# Side-chain replacements in a nanobody against a GIY-YIG nuclease family protein

The target is a GIY-YIG nuclease family protein from the PVC group.

Target sequence: MPDIHRVPGVCRANPLTPTIFIMYFVYILQSLSSGRFYIGSTDNILRRFHEHQSGFTKSTRNRGPWHMPYYEIHKDRSAATNRERELKRKKSAESIRRIISHG

Starting nanobody, numbered sequentially rather than by an antibody scheme: QVQLQESGGGLVQAGGSLRLSCAVSGITVSNKNLYWYRQAPGKQRELVAIILSRGFIDYADSAKGRFTISRDNTKNTVYLQMDNLKPEDTAVYYCNAETKYGSYWGQGTQVTVSS

The predicted pose of the binder on its target:
């Protein structure tokens, strides 16, 4: 059974030199004030979320505070970018809520 | 009524350790996004550690390798273990919980690291 919650681990061919995998995130934010959704992708979820909450991103500025009800992890940037586009093509809030609840 | 209460701050010499605790009531911590922030005097508040609802953990670059976030579901408490503390870690530390109903903050605990 595939473990969909398994974060890709460091593949240790050499225990003295850890191998770092870059993980790519596709995430959904929801405004606590308006209920509006924002969909994005990043290779650094902590920094990116902080940018959204701090008003450094134009599209989410002054529309927060934001929470992140959903994220998914991808092995490479093109997979994450393609998934982000797929989610953005969902035109209704109901479609987005369904993704959040079913994962 | 959701309440967050930080404790465990204090004065410590550089190289020392502190464990911050955030006792939570009114919600359970087990499936929430939980965060530690800090704010030094005259600076913007910064996010230093996250533990997301499905267990992903990450740290700001300034904290990696020195700080460890964790949660204890039986005590409904979130921790920040801070090791090898440096004077630049001096700040008020806040825990934050996010739910679909709101964003909840503690009052903060002061950490002071002397050289």
């Amino acid at each position: 059974m595939p473990d969909i919650h398994r974060v890709p681990g460091v593949c240790r061919a050499n225990p003295l030199t850890p191998t770092i995998f870059i993980m790519y995130f596709v995430y959904i934010l929801q405004s606590l004030s308006s209920g509006r959704f924002y969909i994005g992708s990043t290779d650094n979820i902590l920094r990116r979320f902080h940018e959204h909450q701090s008003g450094f991103t134009k599209s989410t500025r002054n529309r927060g505070p934001w929470h992140m009800p959903y994220y998914e992890i991808h092995k490479d940037r093109s997979a994450a970018t393609n998934r982000e586009r797929e989610l953005k093509r969902k035109k209704s809030a109901e479609s987005i809520r369904r993704i959040i609840s079913h994962g | 009524q959701v309440q967050l209460q930080e404790s465990g701050g204090g004065l410590v010499q550089a190289g020392g350790s502190l464990r911050l605790s955030c006792a939570v009531s009114g919600i359970t911590v087990s499936n929430k996004n939980l965060y530690w922030y800090r704010q030094a005097p005259g600076k913007q508040r910064e996010l230093v550690a996250i533990i997301l609802s499905r267990g992903f953990i990450d740290y700001a670059d300034s904290a990696k390798g020195r700080f460890t976030i964790s949660r204890d579901n039986t005590k409904n408490t979130v921790y920040l273990q801070m090791d090898n503390l440096k004077p630049e870690d001096t700040a008020v530390y806040y825990c934050n919980a996010e739910t679909k109903y709101g964003s909840y903050w503690g009052q903060g605990t002061q950490v002071t690291v002397s050289s």

All structures and outcomes here are computed predictions, not laboratory measurements.

## CDR1 and CDR2 against the target helix

The first mutant carries phenylalanine in place of Tyr35 in CDR1 and is predicted to bind about as tightly as the starting design. Both rings rest against Phe49 in a target helix, which suggests that the hydroxyl is dispensable. Elsewhere, binder Leu52 reaches target Ile45, and the backbones of binder Arg54 and Lys100 gain hydrogen bonds to target Tyr71 and His67, respectively. These additions bring no net benefit, and the starting design remains the baseline, the best design so far.

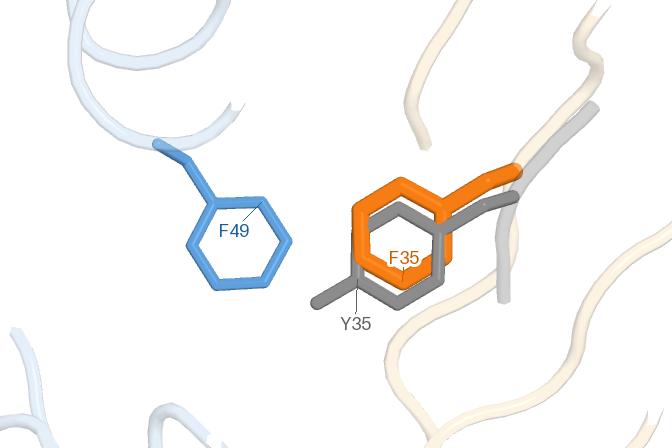
Phenylalanine in place of Tyr35 beside target Phe49, with the old side chain gray, the new one orange and the target residue blue. Throughout, dashed lines are the polar contacts of just the one model drawn; the text follows the consensus of the predictions, so the two can differ.

Proline in place of Asp58 in CDR2 is predicted to weaken binding greatly. The aspartate lies against target Leu46, whereas the proline finds no consistent partner and the nanobody docks differently. Proline restricts the backbone and removes an amide hydrogen, so a local distortion may contribute. The aspartate stays.

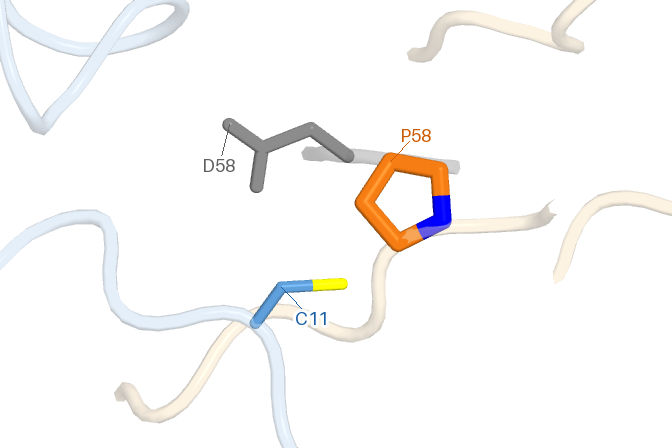
Proline in place of Asp58, with target Cys11 drawn and the old binder superimposed on the new pose.

Tryptophan in place of Tyr59, also in CDR2, makes no appreciable difference in silico. The tyrosine only grazes target Leu46, and the larger ring merely brushes that residue and target Arg12. Binder Asp58 and Asp61 gain salt bridges to the same arginine, but such pairs often add little when exposed to water. The replacement is not carried forward.

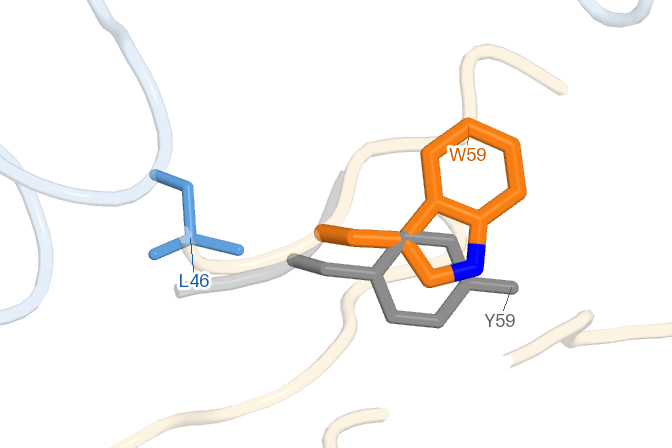
Tryptophan in place of Tyr59, shown with target Leu46.

## CDR2 between the target strand and helix

Lysine in place of Arg54 in CDR2 is predicted to strengthen binding. The arginine leans on Tyr71, in a target strand, and hydrogen-bonds to its backbone. Lysine keeps both interactions, bonds to Tyr71 through its own backbone as well, and reaches the backbone of target Gly103 with a further hydrogen bond. Its compact charged tip may fit among these backbone groups more easily than a broad guanidinium. This mutant becomes the baseline.

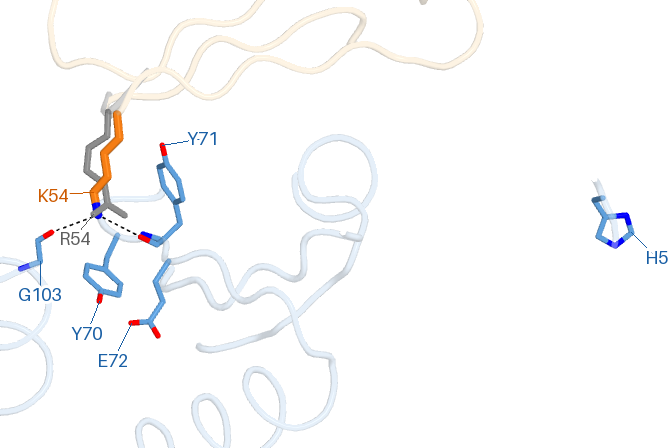
Lysine in place of Arg54, shown with target His5, Tyr70, Tyr71, Glu72 and Gly103.

With valine in place of Ile50 in CDR2, the nanobody underperforms the new baseline in silico. Either side chain meets target Leu46, so no lost partner explains the decline. Valine is shorter by a methylene group and probably fills the space beside the leucine less snugly. Isoleucine is retained.

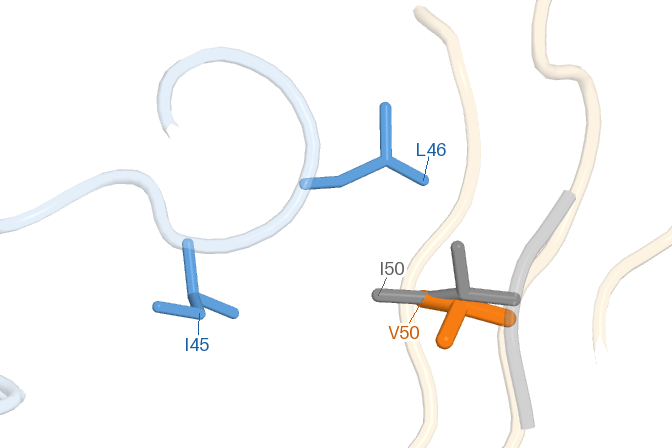
Valine in place of Ile50, shown with target Ile45 and Leu46.

Isoleucine in place of Asp58 is predicted to be severely damaging. In the baseline, this CDR2 aspartate only skims target Asn44 and Leu46, yet the mutant cannot be placed reliably on the target. Such light contacts do not account for so large an effect. A hydrophobic side chain that branches next to the backbone may suit the local shape or hydration poorly, and it is discarded.

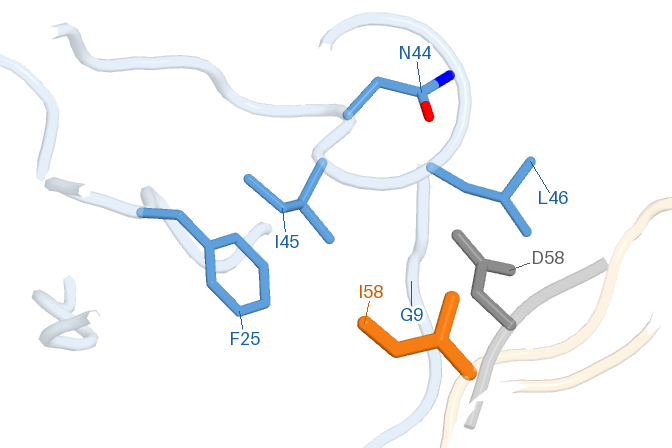
Isoleucine in place of Asp58, shown with target Gly9, Phe25, Asn44, Ile45 and Leu46.

## The target loop at His67 and Met68 and the adjoining strand

A mutant with threonine in place of Asn33 in CDR1 is predicted to bind far more weakly. The asparagine hydrogen-bonds to the backbone of target Met68, and with threonine no dependable binding arrangement emerges. Threonine is also polar, but its hydroxyl sits closer to the main chain and may be unable to reproduce the amide's geometry. The baseline stands.

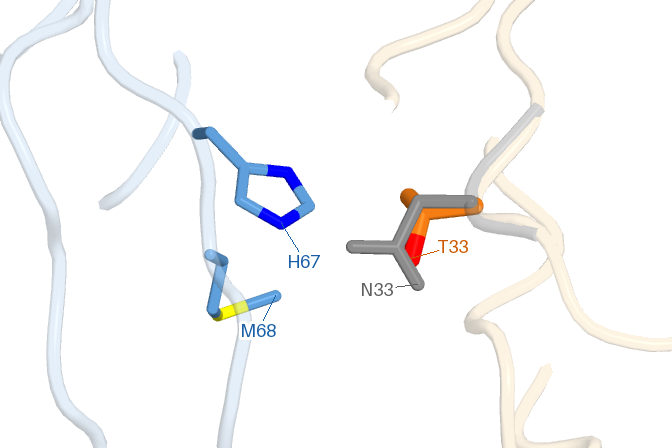
Threonine in place of Asn33, overlaid on the baseline pose with target His67 and Met68.

Isoleucine in place of Leu52 in CDR2 underperforms by a wide margin in silico. Leucine nestles against target Met68 and Tyr71, whereas its isomer leaves the docking uncertain. Because the two are alike in size and hydrophobicity, shape is the likely cause: moving the branch toward the backbone could spoil the fit or disturb the binder loop. Leucine is kept.

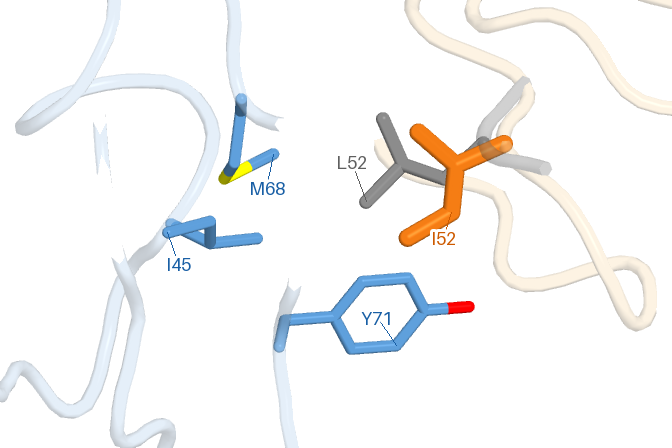
Isoleucine in place of Leu52, overlaid on the baseline pose with target Ile45, Met68 and Tyr71.

In CDR3, asparagine in place of Lys100 is predicted to be tolerated, without advantage. Lysine makes glancing contact with target Leu32 and His67, and asparagine with the histidine alone. Meanwhile, binder Glu98 gains a hydrogen bond to the backbone of target Met68, and binder Phe56 loses its packing against target Tyr71. Position 100 appears peripheral, and the baseline keeps its lysine.

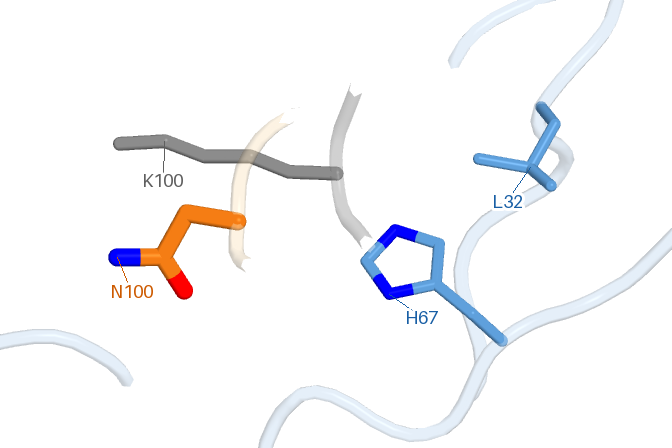
Asparagine in place of Lys100, shown with target Leu32 and His67.

Leucine in place of Lys54 in CDR2 is predicted to weaken binding. Leucine still lies against target Tyr71 and bonds to it through the main chain, but its side chain cannot donate lysine's hydrogen bonds to the backbones of target Tyr71 and Gly103. Binder Phe56 also slips off Tyr71, although the previous mutant tolerates that loss. The missing polar tip is therefore the likelier cause, and lysine remains.

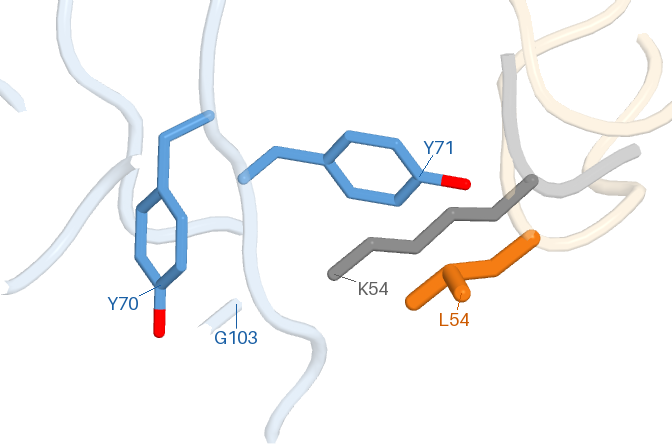
Leucine in place of Lys54, shown with target Tyr70, Tyr71 and Gly103.

Arginine in place of Asn33 in CDR1 is predicted to be highly damaging. Where asparagine bonds to the backbone of target Met68, arginine yields no trustworthy model of the complex. It has ample hydrogen-bond donors but is much longer and charged. Together with the threonine result, this suggests a site that needs the reach and shape of a small amide, and the baseline is unchanged.

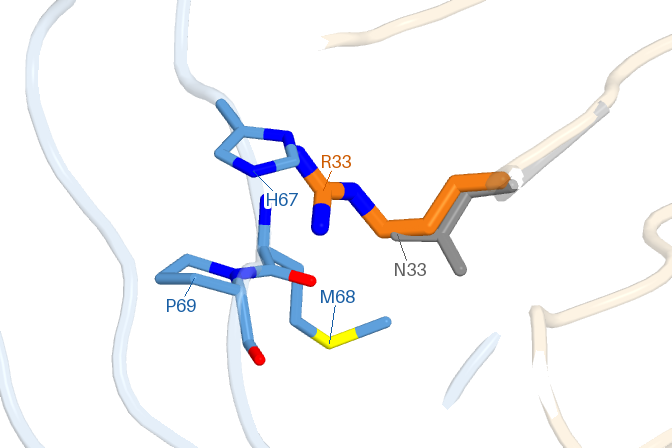
Arginine in place of Asn33, overlaid on the baseline pose with target His67, Met68 and Pro69.

## The polar flanks and hydrophobic center of CDR2

Glutamate in place of Asp58 performs on a par with the baseline in silico. The longer binder side chain settles against target Leu46, whereas aspartate sits at the fringe of target Asn44 and Leu46. Binder Phe56 again loses its contact with target Tyr71. Set beside proline and isoleucine, glutamate suggests that acidity or flexibility matters more here than closer packing. It is not adopted.

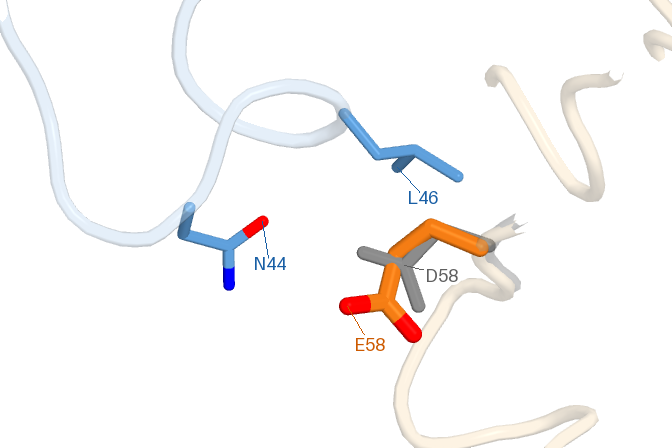
Glutamate in place of Asp58, shown with target Asn44 and Leu46.

With valine in place of Lys54, the nanobody is predicted to bind much more weakly. Lysine's bonds to target Tyr71 and Gly103 disappear, and valine meets target His5 as the binder shifts. Binder Asn33 and Leu52 let go of target Met68, and framework Leu47 trades target His50 for Phe49. New hydrogen bonds, from binder Tyr35 to the target Met68 backbone and from binder Ser53 to target Tyr71, do not compensate. A short side chain branched near the backbone seems unable to hold CDR2 in register, so lysine stays.

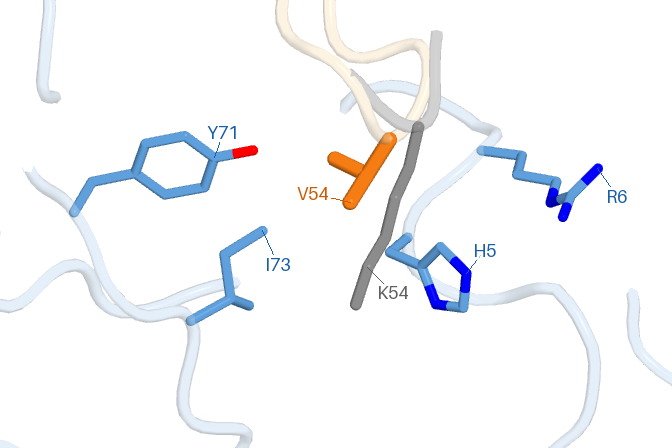
Valine in place of Lys54, with target His5, Arg6, Tyr71 and Ile73 and the old binder superimposed on the new pose.

Leucine in place of Phe56 is predicted to weaken binding sharply. The binder's ring sits in a hydrophobic cluster of target Met23, Phe25, Ile45 and Tyr71, linking loop, strand and helix. With leucine, the complex has no well-defined arrangement. Hydrophobicity alone appears insufficient, perhaps because only a broad, flat side chain spans these partners. Phenylalanine is retained.

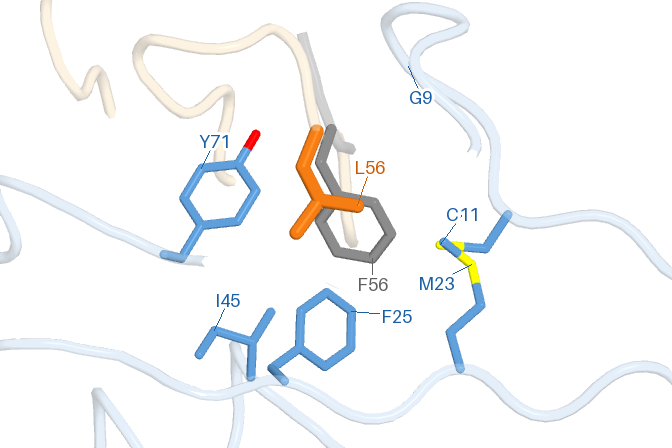
Leucine in place of Phe56, shown with target Gly9, Cys11, Met23, Phe25, Ile45 and Tyr71.

The mutant with tyrosine in place of Lys54 greatly underperforms in silico. Lysine ties CDR2 to target Tyr71 and Gly103, but tyrosine gives no credible docking from which to read new contacts. Its rigid ring may be too bulky to bring the hydroxyl where lysine puts its amine. Across the residues tried here, long, flexible, positively charged side chains fare best, and the baseline holds.

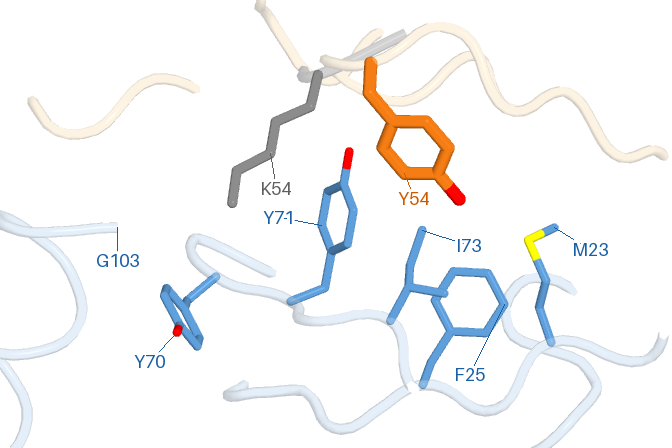
Tyrosine in place of Lys54, shown with target Met23, Phe25, Tyr70, Tyr71, Ile73 and Gly103.

## CDR3 beside target His67

Tyrosine in place of Glu98 in CDR3 is predicted to be advantageous. In the baseline, glutamate engages target His67 only through a hydrogen bond from its own backbone. Tyrosine gives up that bond and packs against target Phe49 and Gln53 in the helix and Pro65 and His67 in the loop. The ring probably covers a partly nonpolar surface that a carboxylate complements poorly. This replacement is carried forward.

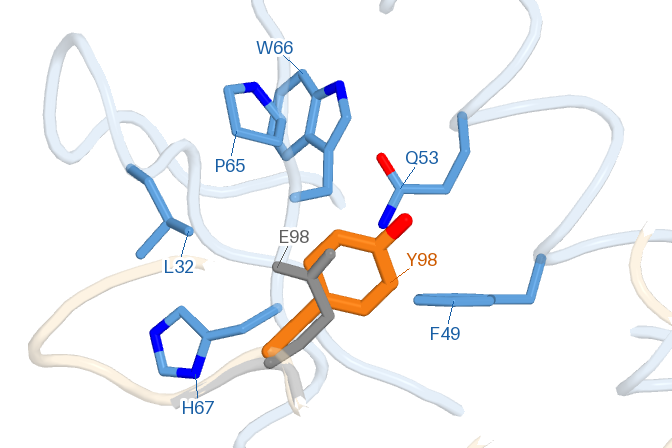
Tyrosine in place of Glu98, shown with target Leu32, Phe49, Gln53, Pro65, Trp66 and His67.

## The interface as a whole

The best design overall combines lysine in place of Arg54 with tyrosine in place of Glu98. It far outperforms the starting nanobody in silico, and its interface is modelled with confidence.

Final sequence: QVQLQESGGGLVQAGGSLRLSCAVSGITVSNKNLYWYRQAPGKQRELVAIILSKGFIDYADSAKGRFTISRDNTKNTVYLQMDNLKPEDTAVYYCNAYTKYGSYWGQGTQVTVSS

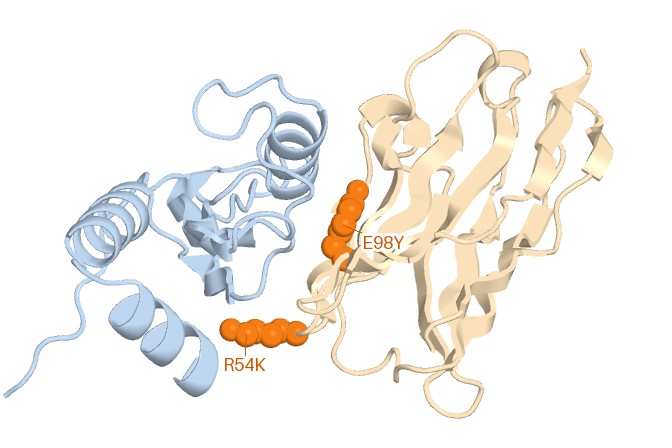
The final complex, with the target pale blue, the binder pale orange and the changed side chains, Lys54 and Tyr98, as orange spheres.

The predictions favor a binder that covers this target's nonpolar surface with closely fitted side chains. Binder position 56 calls for a ring such as phenylalanine against target Met23, Phe25, Ile45 and Tyr71. Tyrosine at 98 bridges the target helix and loop, with binder Ser103 also touching target Pro65. Leucine at 52 suits target Met68 and Tyr71, isoleucine at 50 suits target Leu46, and either tyrosine or phenylalanine at 35 covers target Phe49. Framework Leu47 lies against target Leu46 and His50, although no mutant tests it.

The favored polar contacts go to the target's backbone. Binder Asn33 supplies a small amide for target Met68, and binder Lys54 a long, flexible donor for target Tyr71. The lysine's bond to target Gly103 is absent from the final model, so its importance is less certain. An acidic residue is preferred at binder position 58, while positions 59 and 100 tolerate the replacements tried.

The predictions disfavor shrinking binder residues 50 or 56, moving the branch at 52, threonine or arginine at 33, proline or isoleucine at 58, and nonpolar or aromatic residues at 54. Several of these replacements look conservative, which suggests that against this target a side chain's length and shape matter as much as its chemical class.